Swapping side chains on a minibinder for an IPExxxVDY family protein

The target was an IPExxxVDY family protein from Marixanthomonas.

Target sequence: MGKLKLVLEDDFKEDFQIVAIHCGAAPFKLAYYLNKYVNLRLKRRRTDLAFSKDGLEVQFPLFEFKDTVNYTVYDLVSNTCKTAKAHTTASGGLFGTQATEENITTYLVPEYKNVDYFLKITSEYDQAPINKLLSEVNKIKPVISSYHIENEQIKSKNNLIFS

Starting binder sequence: SDALDEFIEFLRDFAEDDDEFYYEIIDLLLEEVDNAAADEREEIILEFAEFLAEQIDGDVDPEELLEYFEEIIDEYFEQ

All structures and changes in binding described here were computed predictions, not measurements.

The first mutant put isoleucine in place of the binder's Glu54, on helix 3, and predicted affinity was higher. The glutamate had only grazed target Arg41 and Lys43, whereas isoleucine rested against both. Their long hydrocarbon stems probably suited a nonpolar neighbour, enough to outweigh a lost hydrogen bond between binder Glu47 and target Tyr32. This mutant became the template, the design on which further swaps were made.

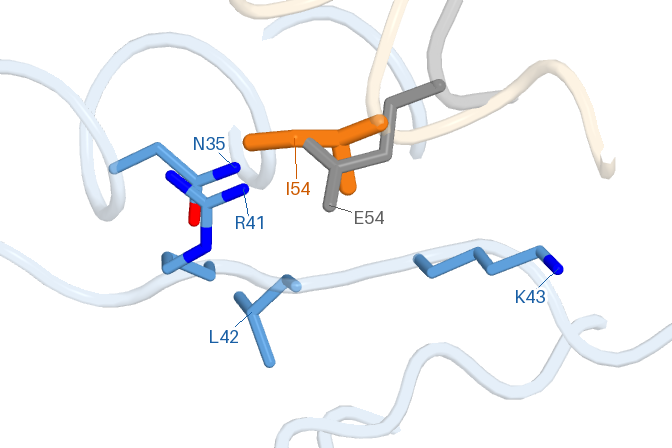
Isoleucine (orange) in place of Glu54 (gray), with target Asn35, Arg41, Leu42 and Lys43 in blue. Each close-up shows one of several predicted models, with close polar atoms joined by dashes; the text counts only contacts that most of the models share.

Valine in place of Ile25, glutamine in place of Glu32 and glutamate in place of Asp57 were together predicted to weaken binding. Val25 still met target Phe28. Gln32 kept the hydrogen bond to target Tyr33 but no longer packed against it, and Glu57, in a loop, kept a salt bridge to target Arg46 but lost the one to Lys43. Either loss could have mattered, and the template stayed as it was.

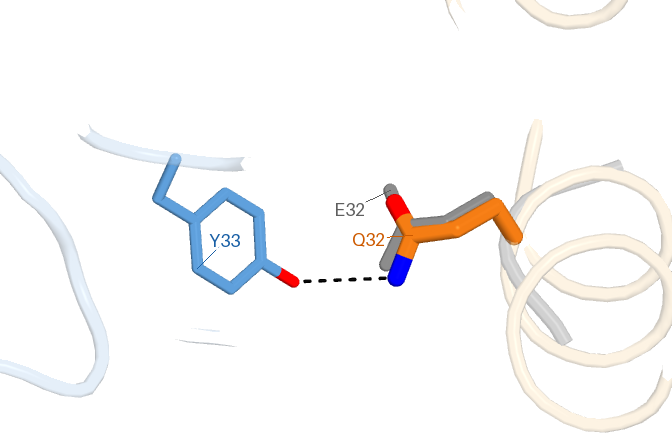
Glutamine in place of Glu32, beside target Tyr33.

With aspartate in place of Glu47 and valine in place of Phe48, both on helix 3, computed binding went up. Asp47 preserved the salt bridge to target Lys36 and added contact with target Tyr32, which Val48 still touched. Binder Glu24 also gained contact with target Phe28. Smaller side chains may have let the helix settle more comfortably around the tyrosine, though neither swap was tested alone. Both entered the template.

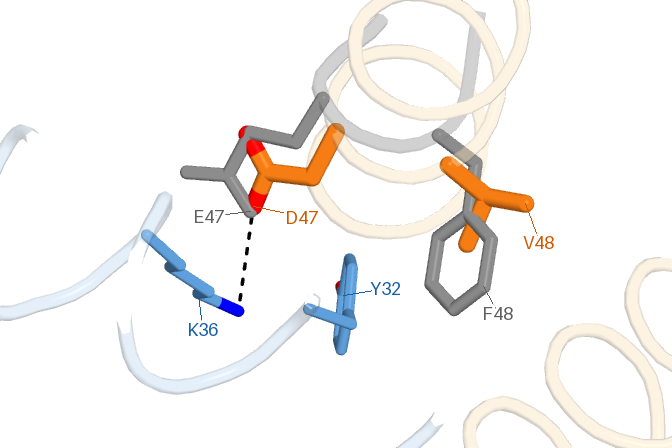
Aspartate in place of Glu47 and valine in place of Phe48, with target Tyr32 and Lys36.

Glutamate in place of Gln55, on helix 3, left predicted affinity about the same. Glutamine had hydrogen-bonded to the backbone of target Leu42 and Arg44. Glutamate, which lacks the amide's donor group, kept only the Arg44 bond, while staying against target Lys43 and reaching Phe63. The new contact or the positive surroundings may have compensated. The swap was not kept.

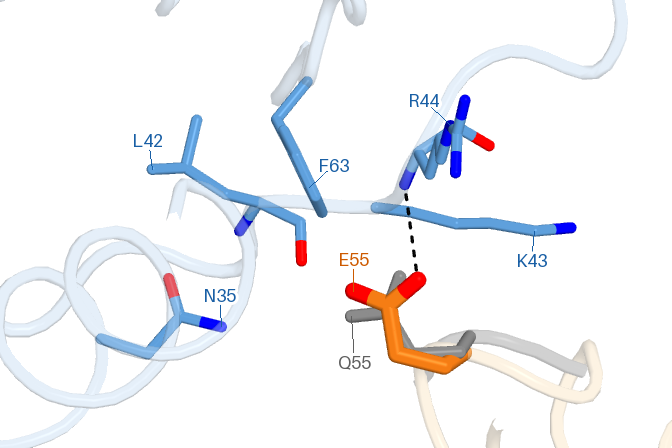
Glutamate in place of Gln55, among target Leu42, Lys43, Arg44 and Phe63.

A mutant with isoleucine in place of Glu24 and phenylalanine in place of Asp47 was predicted to bind about as well as the template. Ile24 touched target Phe28 as glutamate had. Phe47 lay against target Tyr32 and Lys36 but could form no salt bridge, suggesting that the bridge was dispensable or that nonpolar contact made up for it. Neither swap was carried forward.

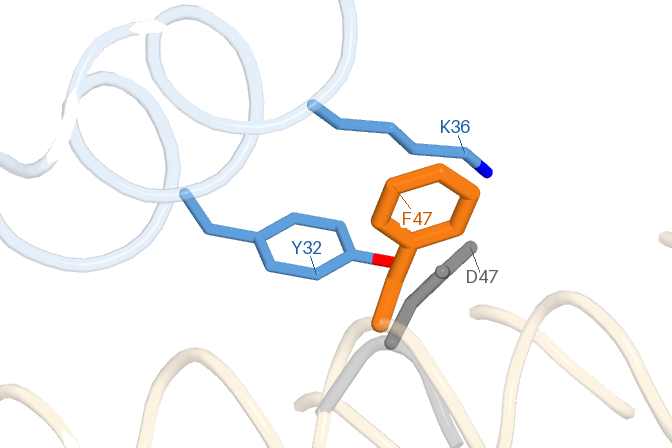
Phenylalanine in place of Asp47, beside target Tyr32 and Lys36.

Tyrosine in place of Phe21, glutamine in place of Glu32 and tryptophan in place of Phe51 were, as a set, expected to hurt. Tyr21 stayed on target Phe28, but Gln32 lost its packing against target Tyr32 and Tyr33, retaining just the hydrogen bond. The bulkier Trp51 traded target Ala31 for Phe28, and binder Gln55 lost contact with target Lys43. Poorer fit at either position 32 or 51 was plausible, and the template stood.

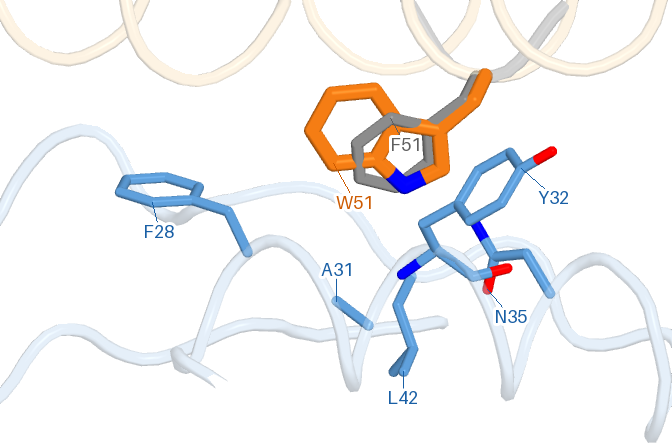
Tryptophan in place of Phe51, with target Phe28, Ala31, Tyr32 and Asn35.

Next, glutamine in place of both Asp13 and Glu24, with isoleucine in place of Leu28, was predicted to strengthen binding. On helix 2, Ile28 retained leucine's contacts with target Lys29 and Tyr32 and added target Phe28, which Gln24 continued to touch. Position 13, on helix 1, made no lasting contact before or after. Broader nonpolar packing was a possible explanation, but the individual effects could not be separated. All three swaps joined the template.

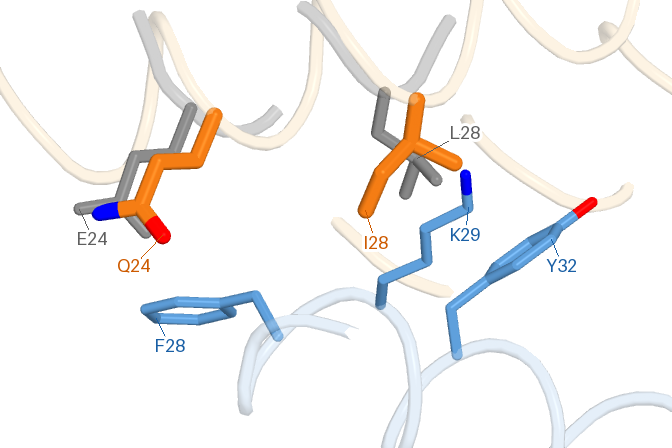
Isoleucine in place of Leu28 and glutamine in place of Glu24, with target Phe28, Lys29 and Tyr32.

With lysine in place of both Gln24 and Glu32, computed binding went down sharply. Lys24 still touched target Phe28, but Lys32 lost both the packing and the hydrogen bond to target Tyr33, and binder Asp47 stopped packing against target Lys36. The added positive charges probably also sat poorly near the target's Lys29 and Lys36. The mutant was dropped.

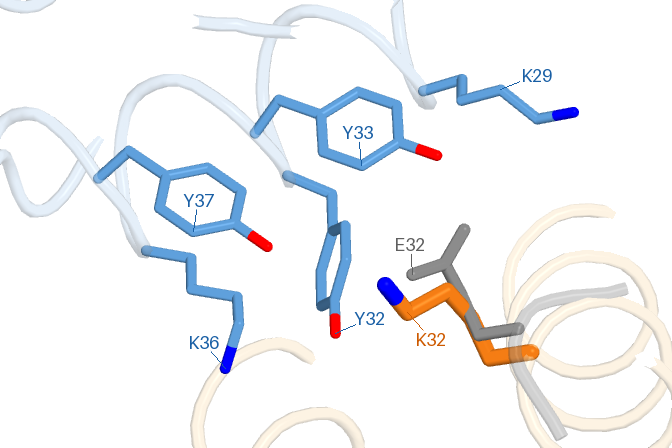
Lysine in place of Glu32, among target Lys29, Tyr32, Tyr33 and Lys36.

Asparagine in place of Gln24 and methionine in place of Leu52 made little difference to predicted affinity. The shorter amide still reached target Phe28, and neither side chain at position 52 consistently engaged the target. The template was unchanged.

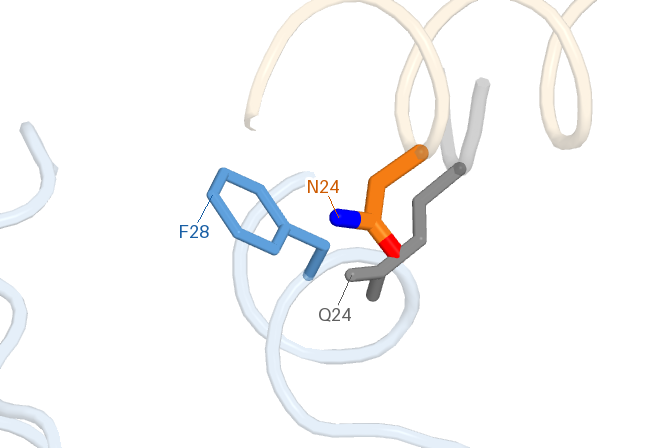
Asparagine in place of Gln24, beside target Phe28.

Valine in place of Gln24, tested alone, left computed binding roughly level. It met target Phe28 just as glutamine had, which suggested that this contact had little preference between a polar amide and a small hydrocarbon. Glutamine remained in the template.

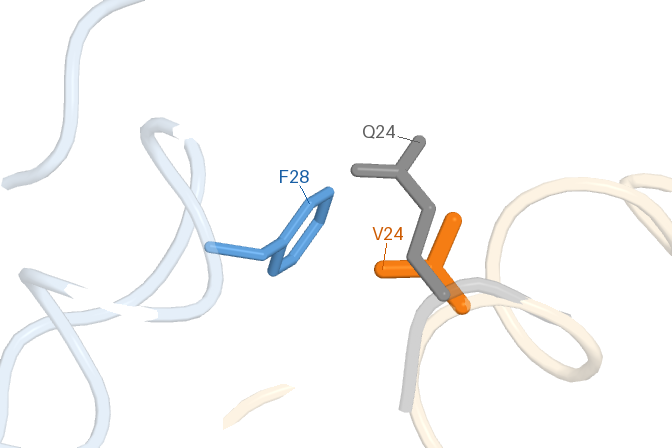
Valine in place of Gln24, next to target Phe28.

A mutant carrying asparagine in place of Gln24, methionine in place of Glu32 and isoleucine in place of Gln55 was predicted to bind far worse. It could not be placed reliably on the target, so its contacts were unknown. In the template, Glu32 hydrogen-bonded to target Tyr33, and Gln55 to the backbone of target Leu42 and Arg44. Nonpolar replacements presumably forfeited those bonds, whereas Asn24 had been tolerated before. None of the swaps was kept.

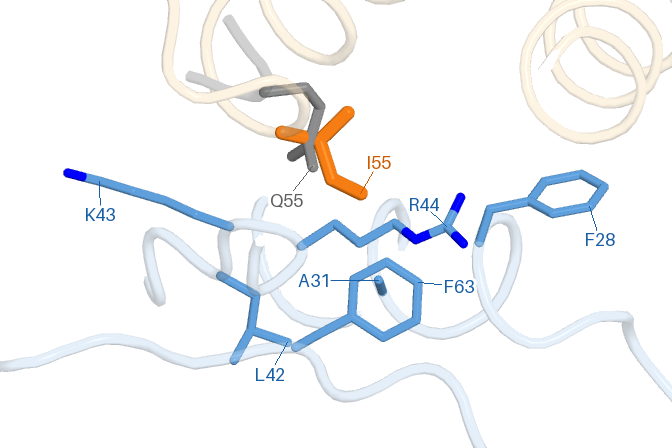
Isoleucine in place of Gln55, with target Phe28, Leu42, Lys43 and Arg44.

With lysine in place of both Glu31 and Asp47, plus glutamate in place of Gln55, predicted affinity was much lower. Again, no dependable binding arrangement emerged. The template's Glu31 and Asp47 had formed salt bridges with target Lys29 and Lys36, respectively. Because Glu55 alone had been neutral, turning those attractions into repulsions was the likelier cause. The template was retained.

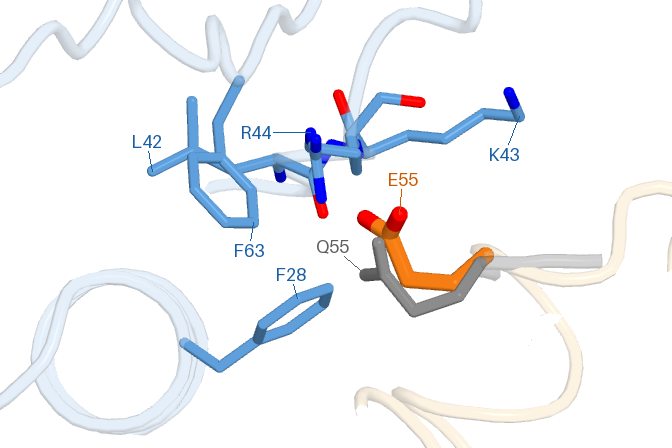
Glutamate in place of Gln55, overlaid on the template's pose, with target Leu42, Lys43, Arg44 and Phe63.

Asparagine in place of Gln24 with glycine in place of Glu78 was expected neither to help nor to hurt. Asn24 maintained the contact with target Phe28, and position 78, on helix 4, had no regular partner on the target in either form. Both swaps were set aside.

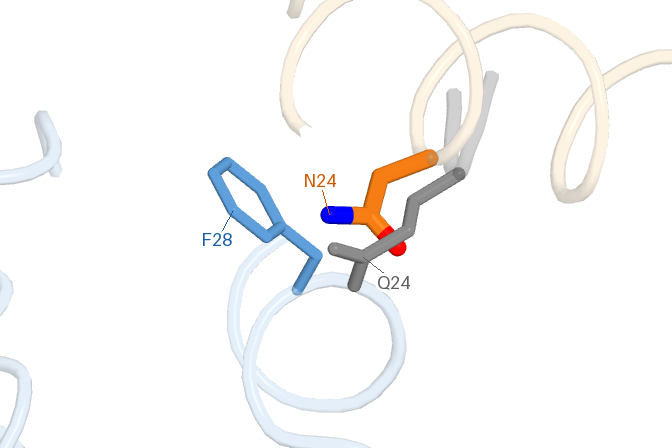
Asparagine in place of Gln24, shown with target Phe28.

Valine in place of Ile54 and tryptophan in place of Gln55 lowered predicted affinity. The shorter Val54 touched target Arg41 but no longer Lys43. Trp55 lay against target Lys43 and Arg44 without glutamine's backbone hydrogen bonds, and binder Asp57 lost its packing against that lysine. The pair seemed to loosen the hold on this target loop and was not adopted.

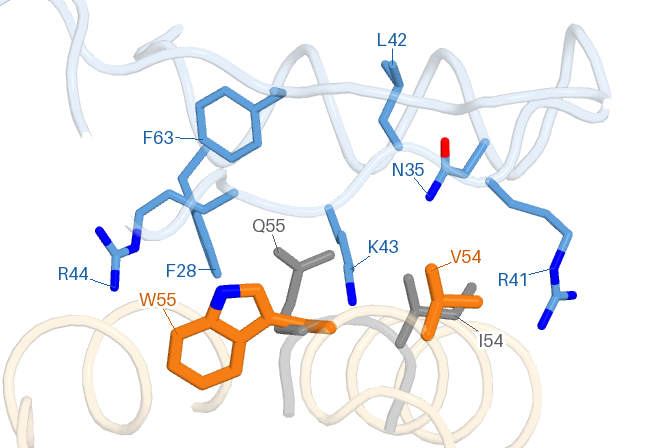
Tryptophan in place of Gln55 and valine in place of Ile54, with target Arg41, Leu42, Lys43 and Arg44.

Leucine in place of both Val48 and Phe51, with threonine in place of Ile54, was predicted to weaken binding greatly. The binder shifted on the target. Leu48 gained target Phe28, Leu51 exchanged target Asn35 for Phe63, and Thr54 left target Arg41 and hydrogen-bonded to the backbone of Arg44. On helix 2, Glu32 gained a salt bridge to target Lys36 but lost its hydrogen bond to Tyr33, while Glu31 lost its bridge to target Lys29. The new contacts apparently could not replace the old arrangement, and the swaps were discarded.

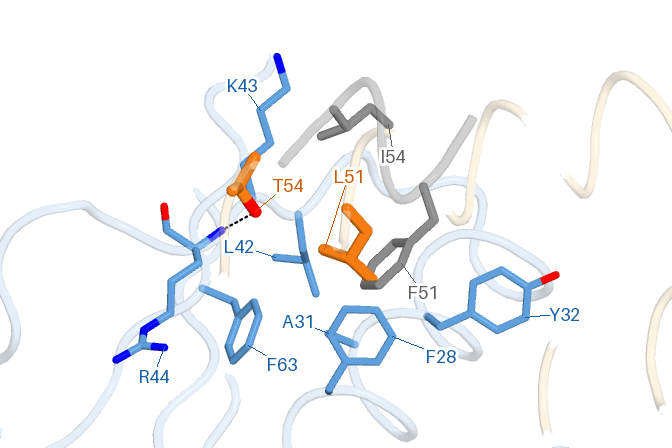
Leucine in place of Phe51 and threonine in place of Ile54, with target Phe28, Tyr32, Lys43, Arg44 and Phe63.

The best design was the seventh mutant, which had accumulated Gln13, Gln24, Ile28, Asp47, Val48 and Ile54. Its predicted affinity was far higher than that of the starting binder, and its interface was modelled with confidence.

Final binder sequence: SDALDEFIEFLRQFAEDDDEFYYQIIDILLEEVDNAAADEREEIILDVAEFLAIQIDGDVDPEELLEYFEEIIDEYFEQ

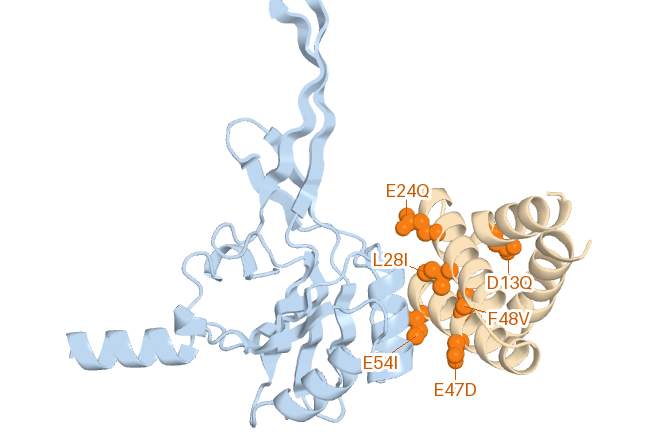
The final complex, with the target pale blue, the binder pale orange and the side chains that differ from the start as orange spheres.

Overall, the predictions favored a binder that covered the target's helical Phe28 and Tyr32 with nonpolar side chains: Phe21 and Ile28 from helix 2, and Val48 and Phe51 from helix 3. Around that patch they favored acids, with binder Glu31, Asp47 and Glu50 pairing with target Lys29, Lys36 and Arg41, respectively, and binder Asp57 with target Lys43 and Arg46. Binder Glu32 both packed against and hydrogen-bonded to target Tyr33, and every mutant that replaced it was predicted to bind worse, although each carried other swaps. Along the target loop from Arg41 to Arg44, the preferred partners were isoleucine at binder position 54 and a side chain able to hydrogen-bond to backbone at 55.

Binder position 24 accepted varied side chains, and the salt bridge at 47 appeared replaceable. Judging from combined swaps, the predictions argued against lysines facing this positively charged surface, large nonpolar residues at 55, smaller residues at 54, and tryptophan or leucine in place of Phe51.